User: The target is a cupin 2 conserved barrel domain protein from Halobacteria, and the starting design is a 76-residue minibinder.

Target sequence: MPDVTSLETLEEAPHAEVFEERTPRTVRLQLDADDRVPKHRHPESNVVIHLIDGAVDLTLGEEVFGLEPGDVVRFDGDQDVSPYAVEDSTALVVFAPKTDA

Starting binder sequence: SAASRREYERAYRQYLYDLFKRLAKRYRARLERRGGEGAERLLRELEERESAMYEAYHNDDAAEMERLVAIQRRLN

Predicted structure:
Amino acid sequence: MPDVTSLETLEEAPHAEVFEERTPRTVRLQLDADDRVPKHRHPESNVVIHLIDGAVDLTLGEEVFGLEPGDVVRFDGDQDVSPYAVEDSTALVVFAPKTDA
Amino acid sequence: SAASRREYERAYRQYLYDLFKRLAKRYRARLERRGGEGAERLLRELEERESAMYEAYHNDDAAEMERLVAIQRRLN
């Protein structure tokens, strides 16, 4: 049986678990305008972010990438990551475990 | 039930995260108003604590979140 979650029902922020199952781990990222997720790393994952609504400046290492609604970005989690919300923003984040190193 | 316990624990971690954000926001505003090299050093230390807090939150580590709240409360 598949798990189905309506993102609108989630209450946690900045991230909320979309499914109880964490393989793969899926979170909703919800940021108010001018909020920043502090820099962090996901060394065991490749990361996919789909911006659903808003505008996010995504810092990867020392470079900044602007995301608009509909954009999907994929990056290696073994680097500093810090999303900044230019507007109230909603994104879906999937953590894809890396295979053998 | 296990489901109710998980929901309660998520709410508690959300409370800790929100509390830390409020404390950090007040502390940052104070440091930015003062300015100077001393304030800049303390702002960098705050940024490191914010990163640690987000990682604890991401890893469901309520004990570490509690520790970070206690530190930030003392500094405020």
């Amino acid at each position: 049986m598949p798990d189905v979650t309506s993102l609108e029902t989630l209450e946690e922020a900045p991230h909320a678990e979309v499914f109880e199952e964490r393989t793969p781990r899926t979170v909703r990222l919800q940021l108010d305008a001018d909020d920043r997720v502090p820099k962090h790393r996901h060394p065991e994952s490749n990361v996919v972010i789909h911006l659903i609504d808003g505008a996010v400046d995504l810092t990867l290492g020392e470079e900044v990438f602007g995301l608009e609604p509909g954009d999907v970005v994929r990056f290696d989690g073994d680097q500093d990551v810090s999303p900044y919300a230019v507007e109230d923003s909603t994104a879906l984040v999937v953590f894809a475990p890396k295979t053998d190193a | 039930s296990a489901a109710s316990r998980r929901e309660y624990e998520r709410a508690y971690r959300q409370y800790l995260y929100d509390l830390f954000k409020r404390l950090a926001k007040r502390y940052r505003a104070r440091l930015e108003r003062r300015g100077g090299e001393g304030a800049e050093r303390l702002l960098r230390e705050l940024e490191e604590r914010e990163s640690a807090m987000y990682e604890a939150y991401h890893n469901d580590d309520a004990a570490e979140m509690e520790r970070l709240v206690a530190i930030q409360r003392r500094l405020n």

What does the site look like?

Advisor: It spans target strand residues, including His15, Arg25 and Phe95, and loops carrying Glu12 to Pro14, Arg22, and Val37 to His42. The binder meets it with two helices and a loop. All structures and changes in binding here come from computation, not measurement.

User: What does the binder substitution H58F do?

Advisor: His58, on the second helix, lies against the target's His15, Arg25, His42 and Phe95, hydrogen bonding to Arg25 through both side chain and backbone. The substitution is predicted to strengthen binding and is carried forward. Phe58 keeps those neighbors and the backbone bond, so a more hydrophobic ring in this largely aromatic patch probably outweighs the lost side-chain bond.

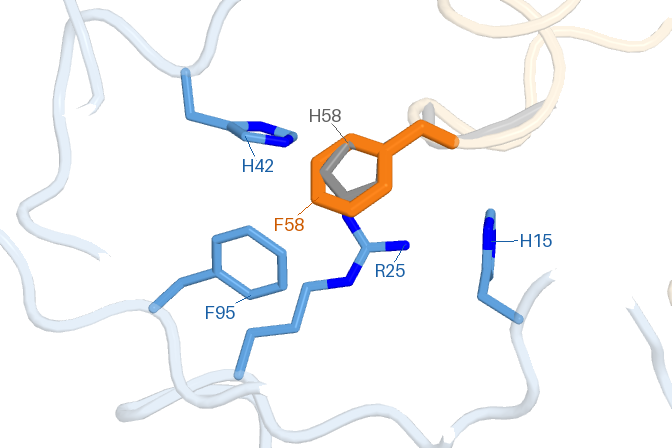
H58F with the old side chain in gray, the new one in orange, and target His15, Arg25, His42 and Phe95 in blue. Only one of the repeated predictions is pictured each time, with dashes for its possible hydrogen bonds; the text follows the consensus of the predictions, so the two can differ.

User: What about adding R10E and E50D?

Advisor: Arg10, on the first helix, forms a salt bridge with target Glu12, while Glu50, on the second, touches target Pro38. This mutant is predicted to destabilize the complex relative to the best design so far. Asp50 still reaches Pro38, but Glu10 puts like charges together. Binder Gln14 also stops resting against Glu12, and binder Lys21 loses its salt bridge to target Asp35. Repulsion is a likely cause, though the substitutions are not separated.

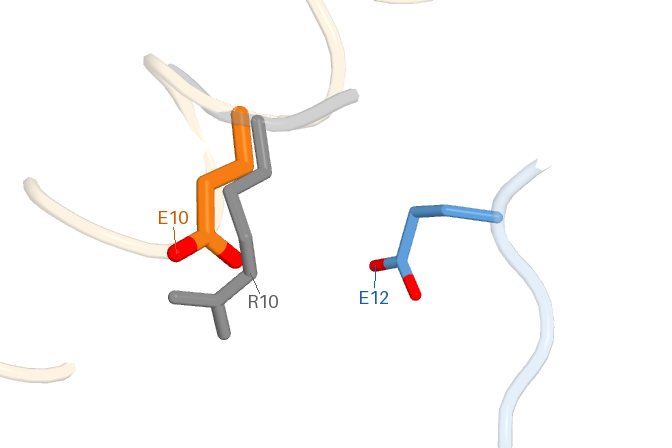
R10E beside target Glu12.

User: And R10W with E50Q?

Advisor: These replace the same partners of target Glu12 and Pro38, and the pair is disfavored by the calculation. Trp10 contacts target Glu11 and Glu12, hydrogen bonding to the latter, and Gln50 stays against Pro38. The new contacts may not repay the lost salt bridge, although Gln50 could also contribute.

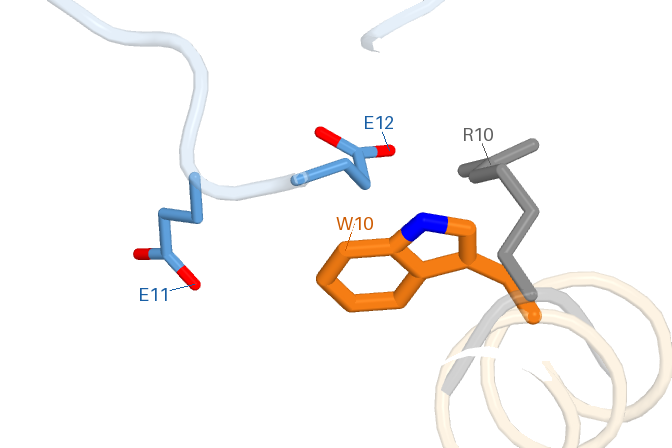
R10W with target Glu11 and Glu12.

User: What happens with D60E?

Advisor: Asp60, in a binder loop, makes a salt bridge to target Arg22. The substitution is predicted to be neutral, so Asp60 stays. Glu60 keeps the bridge but comes near target Glu17, where repulsion may cancel any benefit of its longer reach.

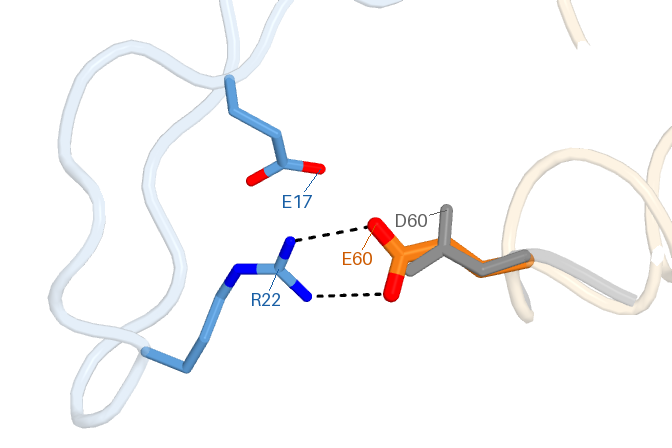
D60E near target Glu17 and Arg22.

User: How do Q14L and Y57I fare together?

Advisor: Gln14 touches target Glu12 and hydrogen bonds to the backbone of Ala13. Tyr57 rests against target Pro14 and His15 and bonds to the backbones of Ala13 and His15. The mutant is predicted to weaken binding greatly. Leu14 retains only the Glu12 contact, Ile57 has no lasting contact, and binder Tyr54 leaves Pro14. Losing both the ring and the hydrogen bonds plausibly loosens this edge of the interface.

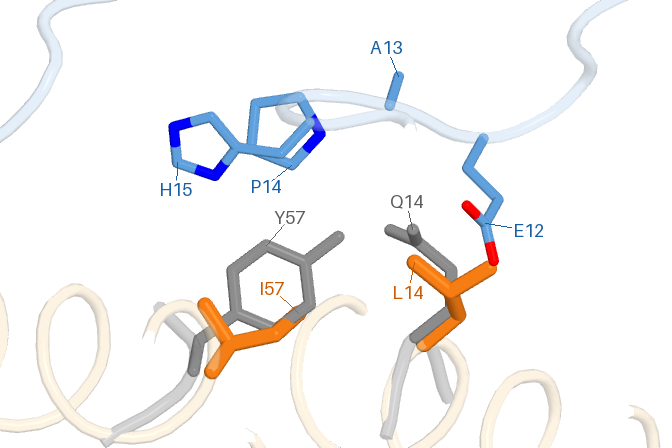
Y57I and Q14L with target Glu12, Ala13, Pro14 and His15.

User: What about Y54H?

Advisor: Tyr54 sits among the target's Pro14, His15, Val37, Pro38 and His40, with a hydrogen bond to His15. The substitution is predicted to diminish binding. His54 reaches only Val37, Pro38 and His40, while binder Tyr57 loses its packing against Pro14 and His15 and its bond to target Ala13. The disturbance seems to spread to the neighboring ring.

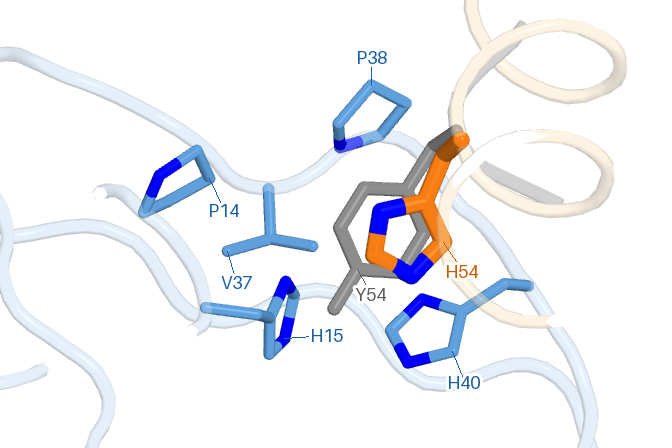
Y54H among target Pro14, His15, Val37, Pro38 and His40.

User: And Y54T?

Advisor: This removes the same ring spanning target Pro14 and His40, yet binding is predicted to stay about the same, and Tyr54 is retained. Thr54 touches just Pro38 and His40 on the target, but binder Glu55 gains a hydrogen bond to the backbone of target Arg41. That bond, along with binder Tyr57 keeping its contacts, may explain why threonine fares better than histidine.

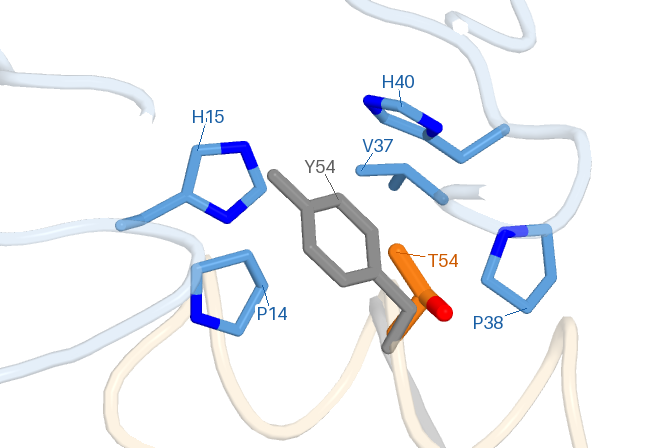
Y54T among target Pro14, His15, Val37, Pro38 and His40.

User: What does E55I do?

Advisor: Glu55 leans against target His40. The substitution is predicted to be neutral and is not kept. Ile55 touches the same residue, suggesting that this contact does not require a charge.

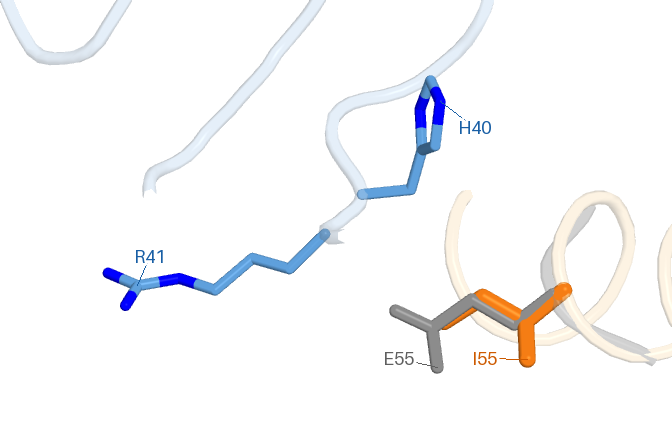
E55I beside target His40 and Arg41.

User: How about S51Y with D60E?

Advisor: Ser51, on the second helix, hydrogen bonds to the backbone of target Lys39, and Asp60 pairs with target Arg22. This mutant is strongly disfavored by the calculation. Tyr51 touches target Lys39 and His40 without that bond, and binder Tyr54 loses target Pro14. Glu60 behaves as before. Since D60E alone is predicted to be neutral, the bulky tyrosine is the probable cause.

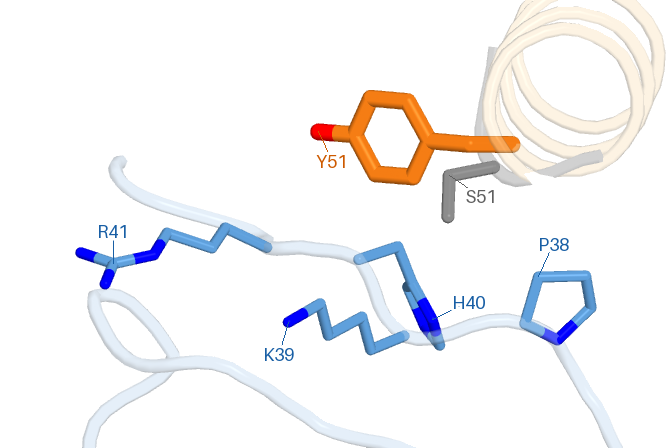
S51Y with target Pro38, Lys39, His40 and Arg41.

User: What happens with Y57F?

Advisor: Tyr57 lays its ring against target Pro14 and His15 and bonds to the Ala13 and His15 backbones. The substitution is predicted to boost binding, and it joins H58F in the best design so far. Phe57 keeps the ring contacts without the bonds, and binder Arg10 gains packing against target Glu12. Perhaps the hydroxyl's bonds do not repay the cost of removing it from water.

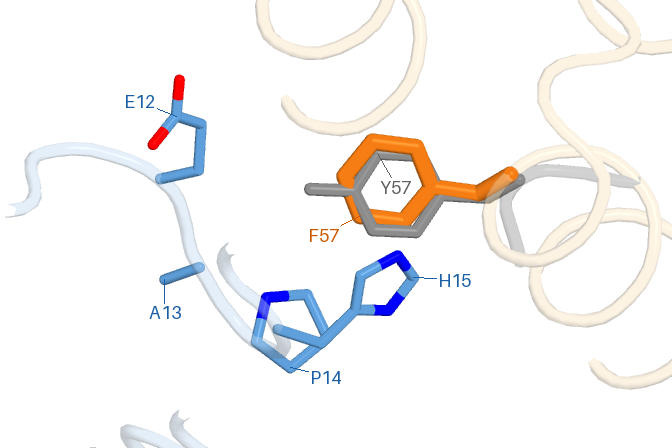
Y57F with target Glu12, Ala13, Pro14 and His15.

User: And D60E on this background?

Advisor: Asp60 still pairs with target Arg22. The substitution is predicted to leave binding essentially unchanged and is set aside. Glu60 again holds the bridge close to target Glu17. Binder Phe57 gains contact with target Ala13 while binder Arg10 loses its packing against target Glu12, shifts that may offset each other.

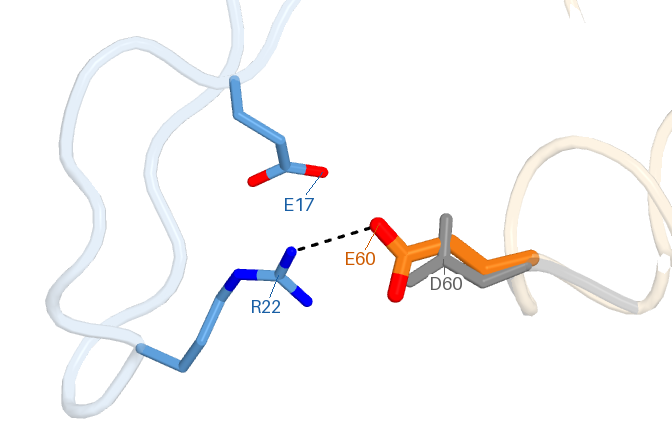
D60E with target Glu17 and Arg22.

User: What about Y17E?

Advisor: The binder's Tyr17, on the first helix, rests on target Pro14. The substitution is predicted to be highly deleterious. The glutamate still touches Pro14, so contacts alone do not explain the result. Aromatic rings generally pair well with proline, and a charged group is probably a poor replacement.

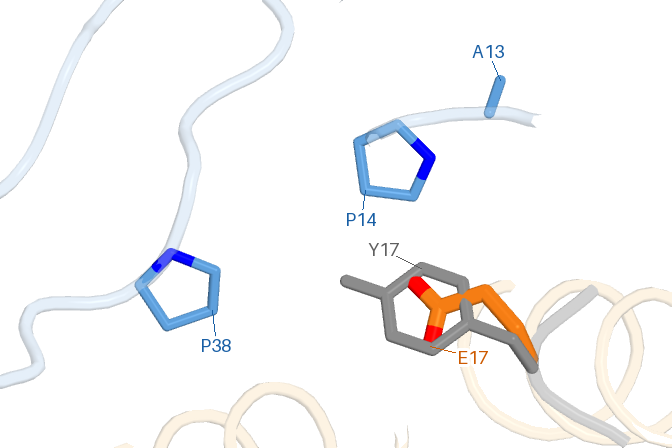
Y17E near target Ala13, Pro14 and Pro38.

User: How does Y54W with D60E fare?

Advisor: Tyr54 contacts target Pro14, His15, Val37, Pro38 and His40, and Asp60 bridges to target Arg22. The mutant is predicted to stabilize the complex, and both substitutions are carried forward. Trp54 keeps those neighbors except His15, Glu60 keeps the bridge near target Glu17, and binder Phe58 now reaches target Val27. Binder Arg6 and Lys21 lose salt bridges to target Glu20 and Asp35, and binder Gln14 leaves target Glu12. Given the neutral predictions for D60E alone, the gain likely comes from the larger ring filling this space better.

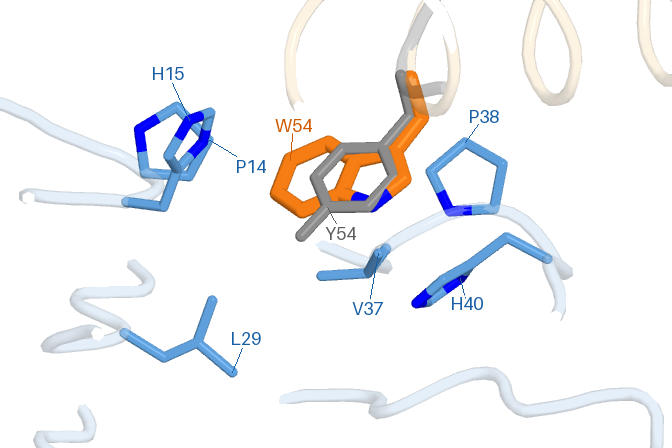
Y54W among target Pro14, His15, Leu29, Val37, Pro38 and His40.

User: What if F57Y restores the tyrosine?

Advisor: In the best design so far, Phe57 lies against target His15. The reversal is predicted to weaken binding sharply. Tyr57 touches target Pro14 and His15 and bonds to the His15 backbone. Binder Trp54 gains target Leu29, but binder Phe58 loses target Val27. Accommodating the hydroxyl may shift the neighboring rings, and again its hydrogen bonding brings no predicted advantage.

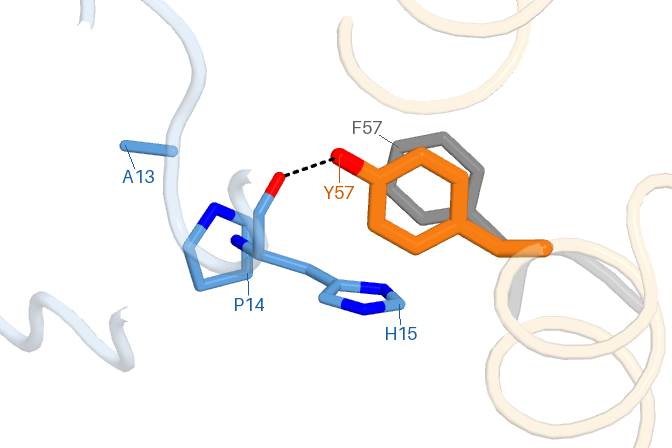
F57Y with target Ala13, Pro14 and His15.

User: What about E50Y and S51L?

Advisor: Glu50 touches target Pro38, and Ser51 bonds to the backbone of target Lys39. The pair is predicted to destabilize the complex severely. Both new side chains touch Pro38, and Leu51 also meets target His40, but the bond is gone. Binder Glu55 and Phe58 lose target His40 and Val27. Those losses apparently outweigh new salt bridges from binder Lys21 to target Asp32 and Asp35, though neither substitution can be blamed alone.

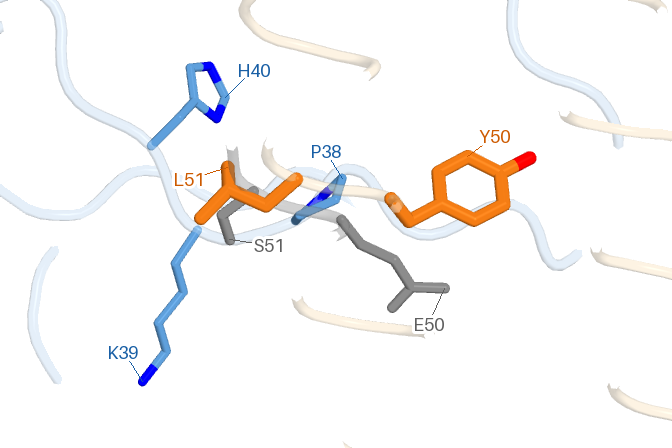
S51L and E50Y beside target Pro38, Lys39 and His40.

User: And S51D with E60Q?

Advisor: Ser51 holds the target's Lys39 backbone, while Glu60 pairs with target Arg22 near Glu17. This mutant is predicted to diminish binding greatly. Asp51 touches target Pro38, which binder Glu50 leaves, and Gln60 only grazes Glu17 and Arg22. Losing the hydrogen bond, the salt bridge or both could be responsible.

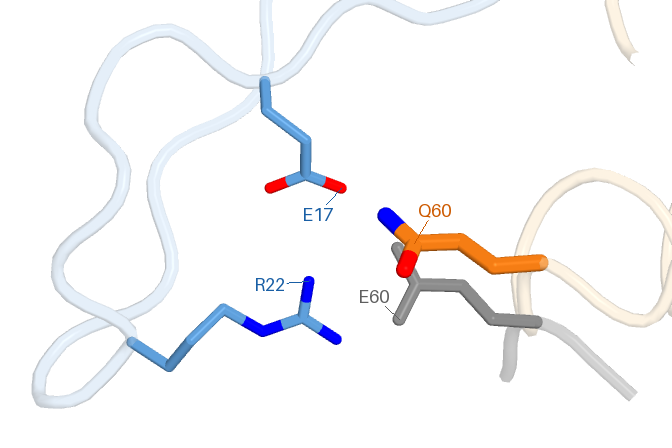
E60Q near target Glu17 and Arg22.

User: What does F57T do?

Advisor: Phe57 sets its ring against target His15. The substitution is heavily disfavored by the calculation. Thr57 hardly reaches His15, and binder Glu55 and Phe58 lose target His40 and Val27, despite some added contacts on the first helix. As with isoleucine, a short branched side chain seems unable to replace the ring.

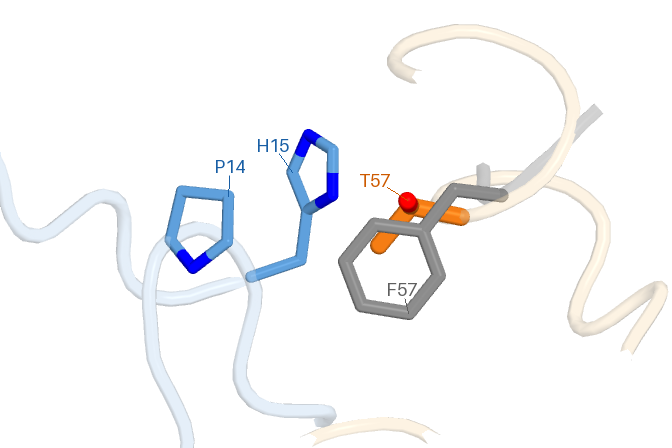
F57T beside target Pro14 and His15.

User: How about S51E?

Advisor: Ser51 supplies the hydrogen bond to the target's Lys39 backbone. The substitution is predicted to be strongly deleterious. Glu51 touches Lys39 without forming a salt bridge, and binder Glu55 and Phe58 again lose target His40 and Val27. This lone substitution suggests that the position needs a small hydrogen-bond donor.

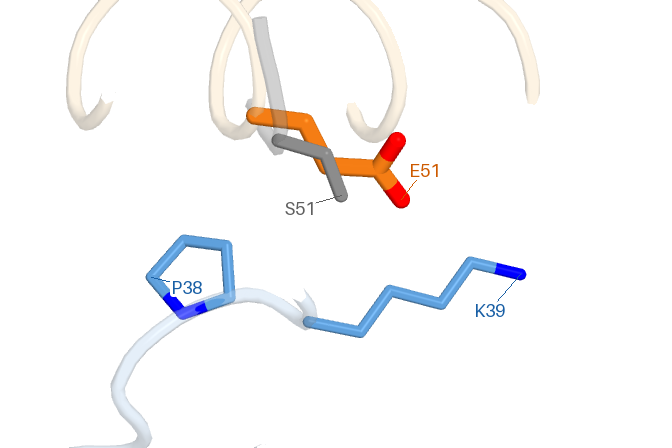
S51E beside target Pro38 and Lys39.

User: Which design is best overall?

Advisor: The mutant carrying Y54W, Y57F, H58F and D60E is predicted to bind far better than the starting design, and its interface is modelled with confidence.

Final binder sequence: SAASRREYERAYRQYLYDLFKRLAKRYRARLERRGGEGAERLLRELEERESAMWEAFFNEDAAEMERLVAIQRRLN

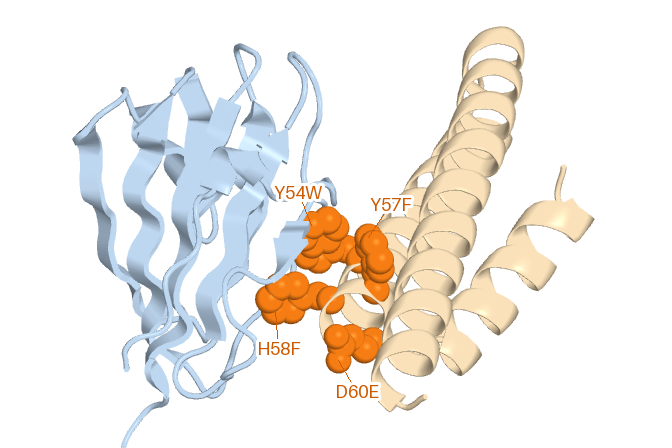
The final complex, with the target in pale blue, the binder in pale orange and the side chains that differ from the start as orange spheres.

User: What does this target want from a binder?

Advisor: The predictions favor a hydrophobic aromatic cluster on the binder's second helix: Trp54 among target Pro14, Val37, Pro38 and His40, Phe57 against target His15, and Phe58 among target His15, Arg25, Val27, His42 and Phe95. Around it, they favor the Tyr17 ring on target Pro14 and the small Ser51 bonded to the target's Lys39 backbone. Salt bridges from binder Arg10 to target Glu12, and from either acidic residue at position 60 to target Arg22, also look worth keeping, though that evidence comes from paired substitutions. Position 55 tolerates isoleucine.

The calculation disfavors bulky or acidic residues at binder position 51, glutamate at 17, histidine at 54, and tyrosine or short branched side chains at 57. At positions 57 and 58, it prefers a nonpolar ring to a polar one with extra hydrogen bonds.